The nanobody covered a patch of the chemotaxis protein CheW, from a Polyangiaceae bacterium, where several strands run beside a short helix. This surface mixes hydrophobic side chains with charged ones and is bordered by loops. All structures and binding effects described here were inferred by computation, and none was observed experimentally.

Target sequence: MTRAIGTPKRRSRLRHDPDRSLVGFIVADVHYAVRIETVREIIVPVPLAQLPHLPAAVAGVADHRGDVIPVIDLRKRFGAPEGEPSSRTKWILIRTPGGDLGLAVDSITDVFGTAGQPIRSAPNVDGAMEGVVLGVTSYEDSMVFVLDTSAFDGVVSAVDGGQKPNWKGEY

Starting nanobody: DVQLQASGGGSVQAGGSLRLSCVASQNDFNARAIGWYRQVPGSQRERVALIILKYTQYAGSVEGRFTISRDNAKNSIYLQMNNLKPEDSAVYYCRALETSGYWGQGTQVTVSS

Predicted complex (target, then binder):
């Protein structure tokens, strides 16, 4: 078919709009989301290794398929109350310009678009979330904070300062 | 837009199994998130399974009985439904969550007691 509406010359891939698709999650009963195109993988937590002088919100580093990635404790990053990990706890592995990192979250909620609910400025964002929140949207009657994943780029740089744990299967 | 077609429905006795298929109309299907949904007439659609890349998550009512899987070589998503119950009777739909909400025709599953 060569009609424009059939678009046979479009790439043979599904075309998606990153600003319209978000992966939702919970941290300390607050709803957050990241753009799905930044997500590499969602995994169950694995053992963490500690390194000296990690940024305060970094829970540790992990070996993921031979790569060392830092994992951010979003409760600490956002100044939220301490909580216990559960069977719902997941790590969202994201790609940033500085490299890959994990976000520790309490649970995954849904994947949803913003077509009818555009991302809006987030007034009253306090210092803990300043510079990290891209904006807000709504999903199923909950306010959702959309994170700017590039804001975590400095964490990757601080960890990647040439220090790597020795991964001999000694988790 | 990618059009997904659900198929594989049918009638089965309680305790039985069915495997639904969700096949893209295009050969190079690369959606990162797909959901399986079901709808009983007069009710809103309910999500029963979600796959994001390789990560899977289920509604509590089907967890342990339903399994979503993906075969990239065949551009297909499957929903394996085991230990079926009469309350699982519904029209089942699959949808790519990254695009507009195209639902397709769905496939009927009927579970008799």
């Amino acid at each position: 078919m060569t009609r424009a509406i059939g678009t046979p010359k479009r790439r043979s891939r599904l075309r998606h709009d990153p600003d319209r698709s978000l992966v939702g999650f919970i941290v300390a009963d607050v709803h957050y989301a990241v753009r799905i195109e930044t997500v590499r993988e969602i995994i169950v937590p694995v053992p963490l290794a500690q390194l000296p002088h990690l940024p305060a919100a970094v829970a540790g580093v992990a070996d993921h398929r031979g790569d060392v990635i830092p994992v951010i404790d979003l409760r600490k990053r956002f100044g939220a109350p301490e909580g216990e990990p559960s069977s719902r706890t997941k790590w969202i592995l994201i790609r940033t310009p500085g490299g890959d990192l994990g976000l520790a979250v309490d649970s995954i909620t849904d994947v949803f678009g913003t077509a009818g609910q555009p991302i809006r400025s987030a007034p009253n964002v306090d210092g803990a979330m300043e510079g990290v929140v891209l904006g807000v949207t709504s999903y199923e009657d909950s306010m959702v904070f959309v994170l700017d994943t590039s804001a975590f780029d400095g964490v990757v740089s601080a960890v990647d300062g040439g220090q790597k744990p020795n991964w001999k299967g000694e988790y | 837009d990618v059009q997904l077609q659900a198929s594989g429905g049918g009638s089965v006795q309680a305790g039985g199994s069915l495997r639904l298929s969700c096949v893209a109309s295009q050969n190079d299907f690369n959606a990162r998130a797909i959901g399986w949904y079901r709808q009983v007439p007069g009710s809103q659609r309910e999500r029963v399974a979600l796959i994001i890349l390789k990560y899977t998550q289920y509604a509590g009512s089907v967890e342990g009985r339903f399994t979503i899987s993906r075969d990239n070589a065949k551009n297909s998503i499957y929903l394996q439904m085991n230990n079926l119950k009469p309350e699982d009777s519904a029209v089942y739909y699959c949808r790519a969550l990254e695009t507009s909400g195209y639902w397709g025709q769905g496939t009927q599953v009927t579970v008799s007691s």

Numbering runs sequentially along each chain and follows no antibody scheme. At the start, the binder's CDR1 lay against target Ile36, Glu37 and Val111, its CDR2 against target Ile42, Lys90, Ile108 and Val111, and its CDR3 against target Ser21, Ile36 and Val111. Binder Arg47, in the framework, formed a salt bridge with target Asp110.

## Mutant 1

R32K+L97F+T99E raised predicted affinity and became the working design. In CDR1, Arg32 had rested against target Ile36 and Glu37. Lys32 kept the Ile36 contact and hydrogen-bonded to the backbone of target Ile36, Glu37 and Val39, plausibly because its compact ammonium group fitted among the carbonyls there. In CDR3, Phe97 met target Val111 as leucine had, while Glu99, like threonine, only grazed the target. The binder also repositioned, and the gain could not be assigned to one substitution.

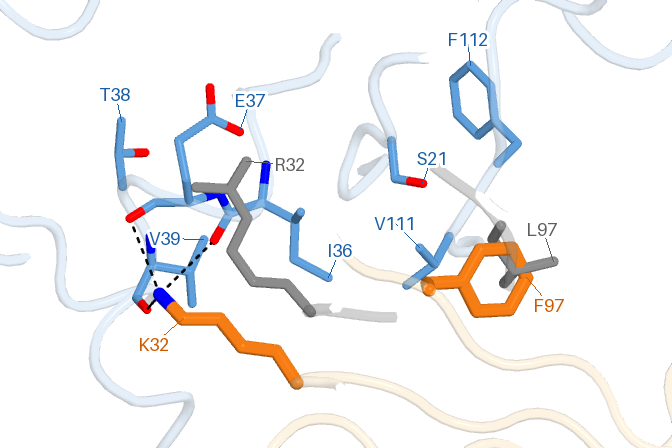
R32K and L97F near target Ile36, Glu37, Val39 and Val111, with old side chains gray, new ones orange and target residues blue. In every panel, a dashed line is a polar contact in that particular model; a bond that most other predictions lack is treated as absent in the text.

## Mutant 2

K32Y was predicted to bind far more weakly. Tyr32 still touched target Ile36, but the lysine's backbone hydrogen bonds vanished and the binder moved. A bulky, neutral ring apparently could not replace a charged donor on a flexible chain.

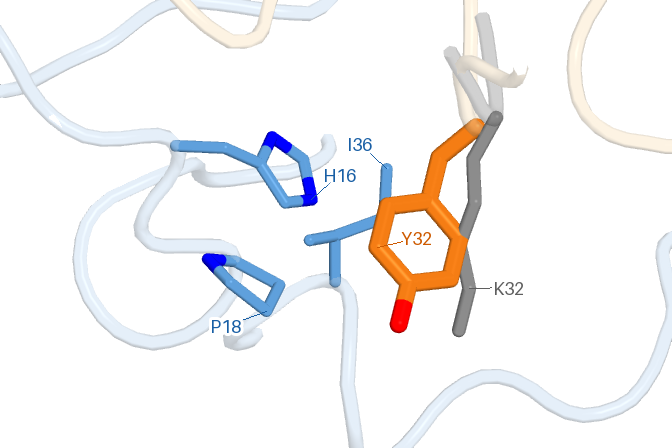
K32Y near target His16, Pro18 and Ile36, with the old binder laid onto the new pose.

## Mutant 3

With Q57W, predicted affinity fell sharply. Gln57, in CDR2, had hydrogen-bonded to the backbone of target Ile108, whereas the mutant could not be placed reliably on the target. Tryptophan probably lacked the room or geometry to take over that bond.

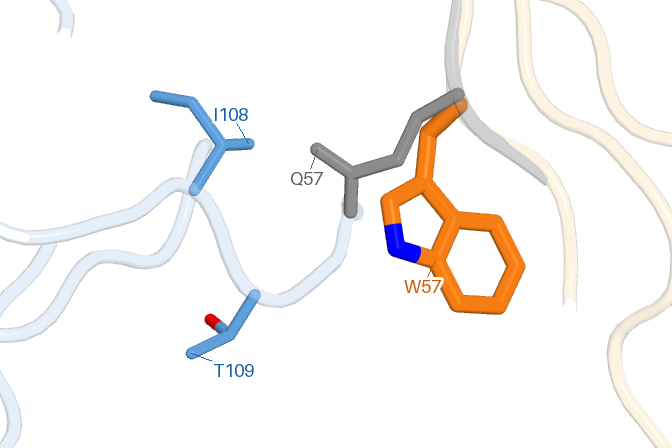
Q57W beside target Ile108 and Thr109, with the mutant laid onto the earlier design's pose.

## Mutant 4

E98A was expected to help, and it was carried forward. Glu98, in CDR3, had only brushed target Ser21 and Ile36, and Ala98 stayed marginally in touch with Ser21. Elsewhere, binder Tyr37 gained contact with target Asp110. Removing a carboxylate that had no charged partner may have eased binding, although the contacts explained little.

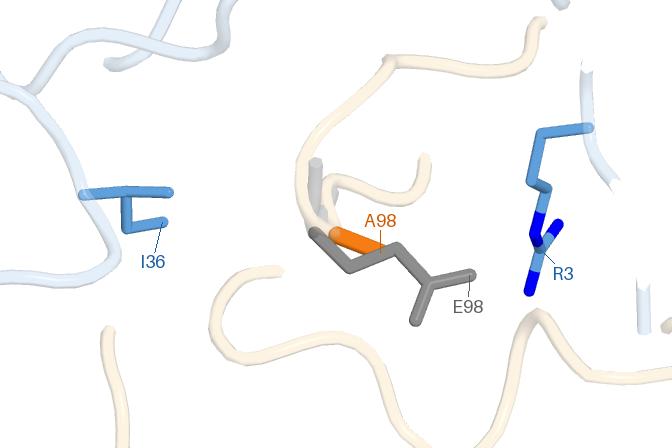
E98A with target Arg3 and Ile36.

## Mutant 5

L50R+L53N+Y102W caused a large drop in predicted affinity. In CDR2, Arg50 added a salt bridge to target Asp110, which leucine had simply leaned against, but Asn53 gave up Leu53's packing with target Val39 and Arg40. Position 102 had no stable contact before or after. As the binder shifted, its Tyr37 left target Asp110 and its Lys54 neared the similarly charged target Arg65. New salt bridges did not make up for the combined changes.

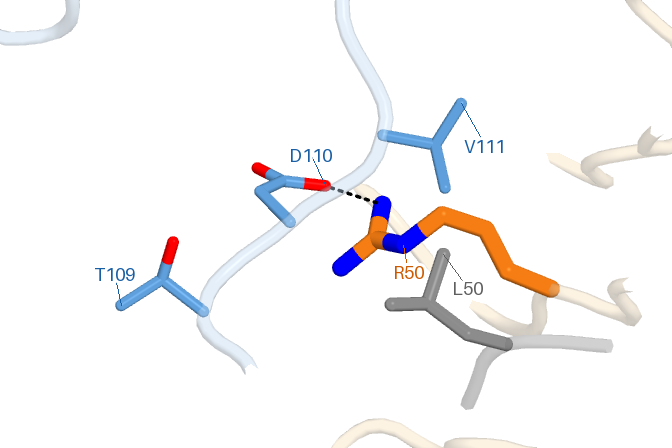
L50R beside target Thr109, Asp110 and Val111.

## Mutant 6

L50Q+Y55D was predicted to bind more weakly. Gln50 hydrogen-bonded to target Asp110, while binder Tyr37 lost its own bond to that residue. In CDR2, Tyr55 had covered target Ile42, Lys90 and Ile108, but Asp55 made no lasting contact. A short, charged side chain is a poor cover for isoleucines, which was a likely cost, though neither substitution was tested alone.

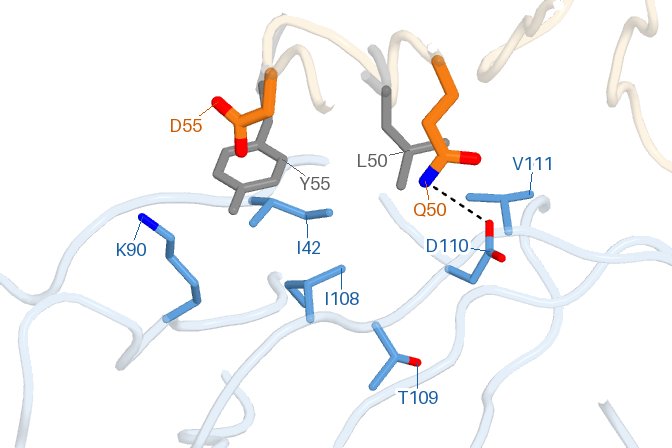
L50Q and Y55D with target Ile42, Lys90, Ile108 and Asp110.

## Mutant 7

Predicted affinity also fell with L50A. Unlike leucine, Ala50 had no steady contact with target Asp110. The binder settled differently, separating its Tyr37 from target Asp110 and its Leu53 from target Arg40. Position 50 seemed to need more bulk than a methyl group to support this part of the interface.

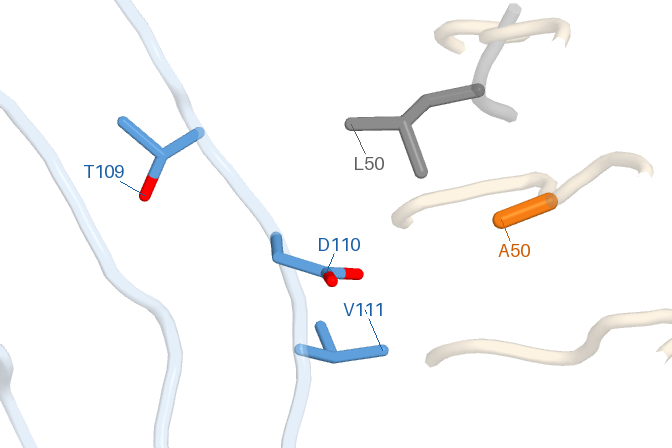
L50A next to target Thr109, Asp110 and Val111.

## Mutant 8

I52F+Y55W+A98N was expected to hurt considerably. In CDR2, Ile52 had sat against target Val23, Ile42 and Val111, and Phe52 additionally reached Ile36 and Val39. Trp55 left target Lys90 and spread toward Thr109, Asp110 and Val111, while Asn98 remained peripheral. The displaced binder lost the contact between its Ala33 and target Val111. The larger rings may together have overfilled the site, despite touching more of it.

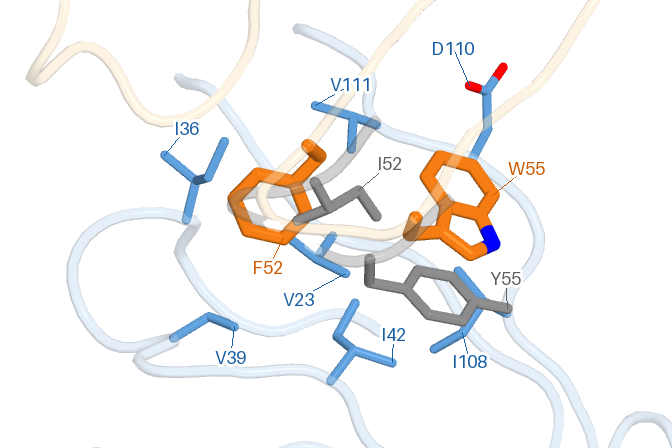
I52F and Y55W among target Val23, Ile36, Val39, Ile42, Ile108 and Val111.

## Mutant 9

A33L lowered predicted affinity greatly. Ala33, in CDR1, had fitted against target Val111, and with leucine there the complex had no dependable arrangement. Both side chains are hydrophobic, so lack of space was the likely explanation.

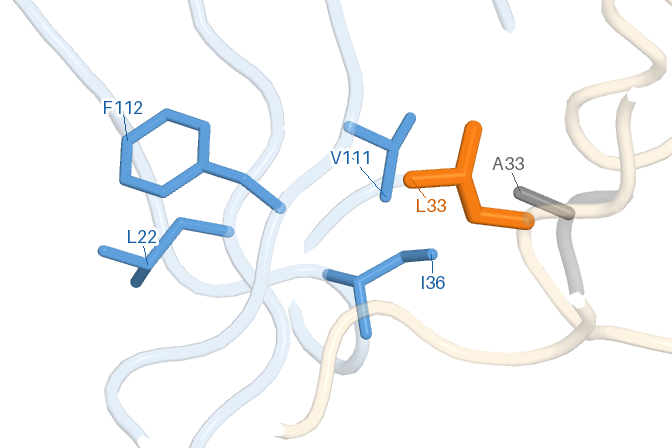
A33L near target Leu22, Ile36, Val111 and Phe112, with the mutant laid onto the earlier design's pose.

## Mutant 10

N27S left predicted affinity essentially unchanged and was not kept. Neither asparagine nor serine at this CDR1 position engaged the target consistently, so the exchange had little to act on.

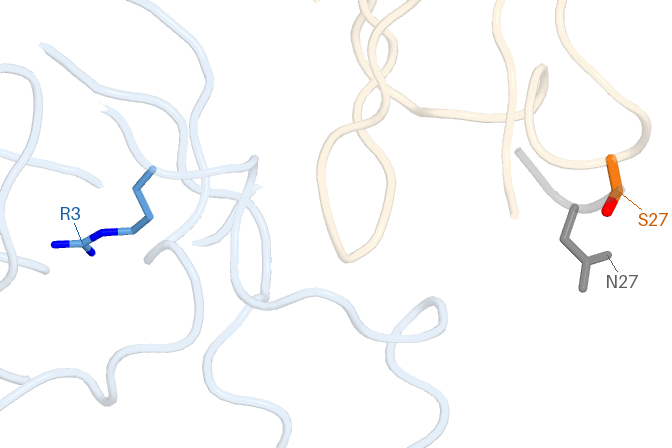
N27S with target Arg3.

## Mutant 11

F97L, a return to the starting residue, was expected to hurt. In the working design, Phe97 lay across target Ser21, Val111 and Phe112. Leu97 merely skimmed Ser21, and the binder moved. This isolated a benefit of phenylalanine, whose broad ring presumably reached hydrophobic surface that leucine could not.

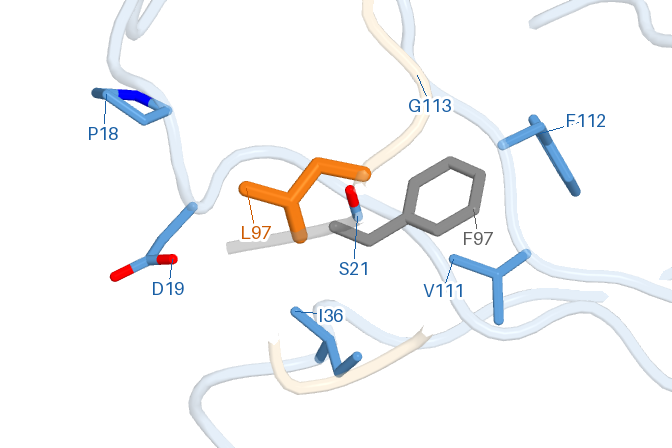
F97L near target Ser21, Ile36, Val111 and Phe112.

## Mutant 12

I52L+S100Y was predicted to bind more tightly and became the working design. Leu52 kept the isoleucine's contacts and added target Ile36, changing shape without adding volume. In CDR3, Ser100 had hardly reached the target, whereas Tyr100 rested against target Pro18 and Arg20, both good partners for an aromatic ring. In the adjusted pose, binder Arg95 formed a salt bridge with target Asp19. The gain came even though binder Tyr37 left target Asp110 and binder Lys54 approached target Arg65. Either substitution, or both, could have been responsible.

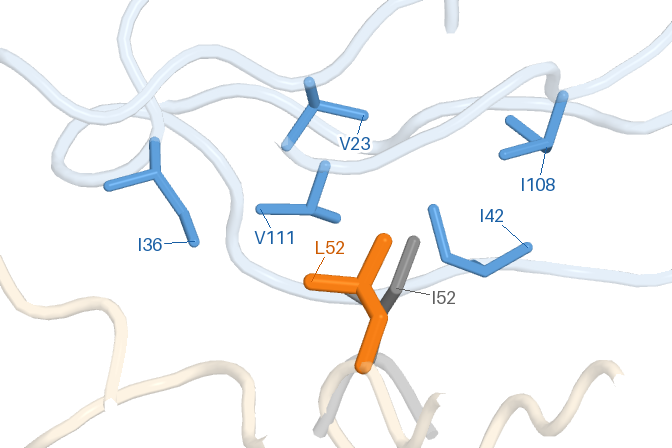
I52L among target Val23, Ile36, Ile42, Ile108 and Val111.

## Mutant 13

Predicted affinity dropped steeply with F97Q+Y102R. Polar Gln97 made only glancing contacts where phenylalanine had covered target Val111 and Phe112. Arg102, like tyrosine, found no steady partner. The binder shifted and lost both the Arg95 salt bridge and the backbone pairing of its Glu99 with target Ser21. Loss of the ring was the likelier cause, given mutant 11.

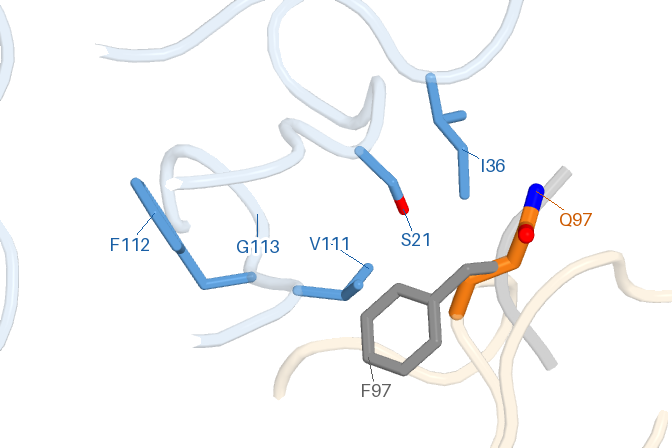
F97Q near target Ser21, Ile36, Val111 and Phe112.

## Mutant 14

R95L+A98G was predicted to weaken binding. Leu95 could not maintain the arginine's salt bridge to target Asp19, and binder Gly101 lost its backbone bond to the same residue as the pose changed. Gly98 preserved the alanine's backbone bond to target Ser21. The missing charge, a more flexible CDR3, or both may have loosened the loop's hold.

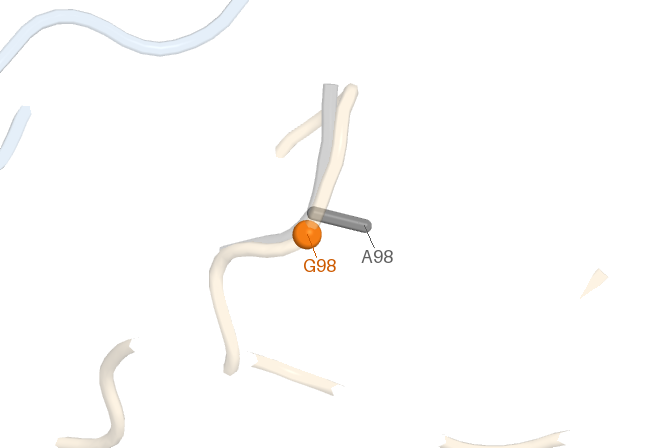
A98G, with no target residue close enough to be drawn.

## Mutant 15

L50F made no clear difference to predicted affinity, so leucine stayed. Leu50 now contacted target Val111, and Phe50 touched Asp110 as well. The position evidently had room for a larger hydrophobic side chain but gained nothing from it.

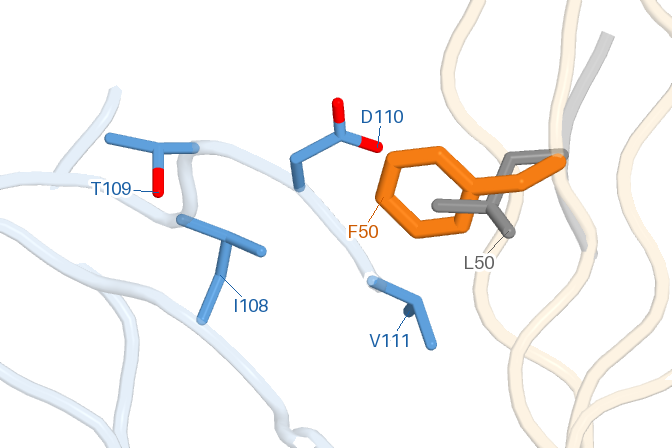
L50F beside target Ile108, Thr109, Asp110 and Val111.

## Mutant 16

K32Y+L50F+Y100H was predicted to bind much more weakly. No trustworthy pose emerged, so the new contacts could not be read. The mutant had replaced Lys32, with its backbone bonds to target Glu37 and Val39, and Tyr100, which had lain on target Pro18 and Arg20. Since L50F alone was neutral and K32Y alone had been very costly, Tyr32 was the main suspect.

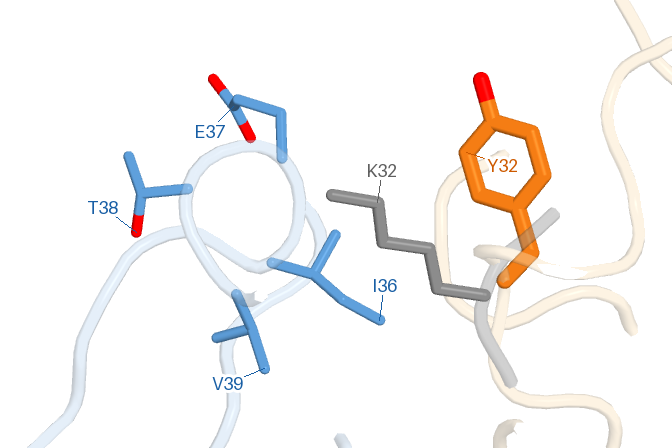
K32Y by target Ile36, Glu37, Thr38 and Val39, with the mutant laid onto the earlier design's pose.

## Mutant 17

With K32Y+G101E, predicted affinity fell a long way. Tyr32 lay against target Ile36 and Glu37 without the lysine's hydrogen bonds. In CDR3, Gly101 had bonded through its backbone to target Asp19 and Ser21, but Glu101 only brushed target Gly113. The binder moved, and its Arg95 salt bridge broke. An acidic side chain may have suited the vicinity of Asp19 poorly, though its effect was inseparable from that of K32Y.

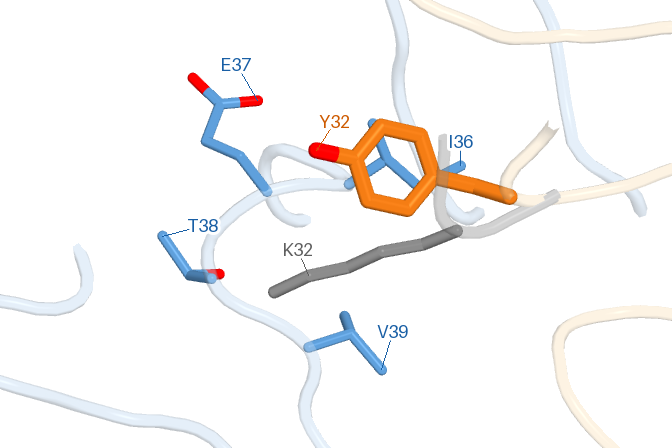
K32Y beside target Ile36, Glu37, Thr38 and Val39.

## Mutant 18

A33L+L52A+Y100R was expected to hurt badly. Ala33 and Leu52 had both touched target Val111, and Tyr100 had covered target Pro18 and Arg20, but the mutant yielded no credible placement. A33L had done the same alone, so this said little about the other substitutions, except that they did not rescue it.

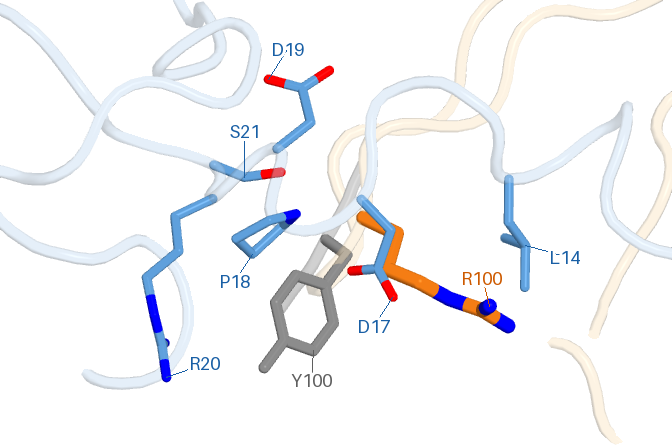
Y100R near target Asp17, Pro18, Asp19 and Arg20, with the mutant laid onto the earlier design's pose.

## The final design and what the target favored

Mutant 12 was the best overall, carrying R32K+I52L+L97F+E98A+T99E+S100Y. It was predicted to bind far more tightly than the starting nanobody, with a confidently modelled interface.

Final nanobody: DVQLQASGGGSVQAGGSLRLSCVASQNDFNAKAIGWYRQVPGSQRERVALILLKYTQYAGSVEGRFTISRDNAKNSIYLQMNNLKPEDSAVYYCRAFAEYGYWGQGTQVTVSS

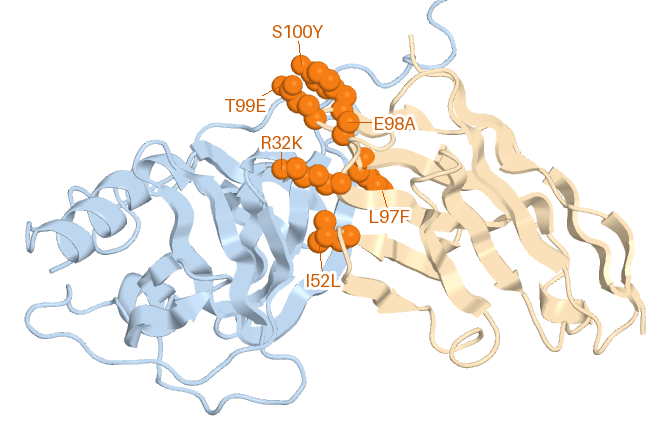
The whole final complex, with the target pale blue, the binder pale orange and side chains that differ from the start as orange spheres.

The predictions favored closely fitted hydrophobic side chains around target Val111: a small alanine at binder position 33, an aromatic ring at 97, and leucine or phenylalanine at 50. Binder Leu52 and Tyr55 extended this cover over target Ile42 and its neighbors, though their roles were examined only in combinations.

Around that core, the predictions favored hydrogen bonds to the target's backbone, from binder Lys32 at the short helix and from binder Gln57 at target Ile108. The best design also had alanine in place of glutamate at binder position 98. Its CDR3 held the target's loop through Tyr100, the Gly101 backbone, and salt bridges from Arg95 to target Asp19 and from Glu99 to target Arg20, while binder Arg47 paired with target Asp110. These last features were never tested singly.

The predictions argued against tyrosine at binder position 32, tryptophan at 57, added bulk at 33, and shrinking the side chain at 50 or 97. Extra contacts or salt bridges offered no assured gain when they came at the expense of the existing fit.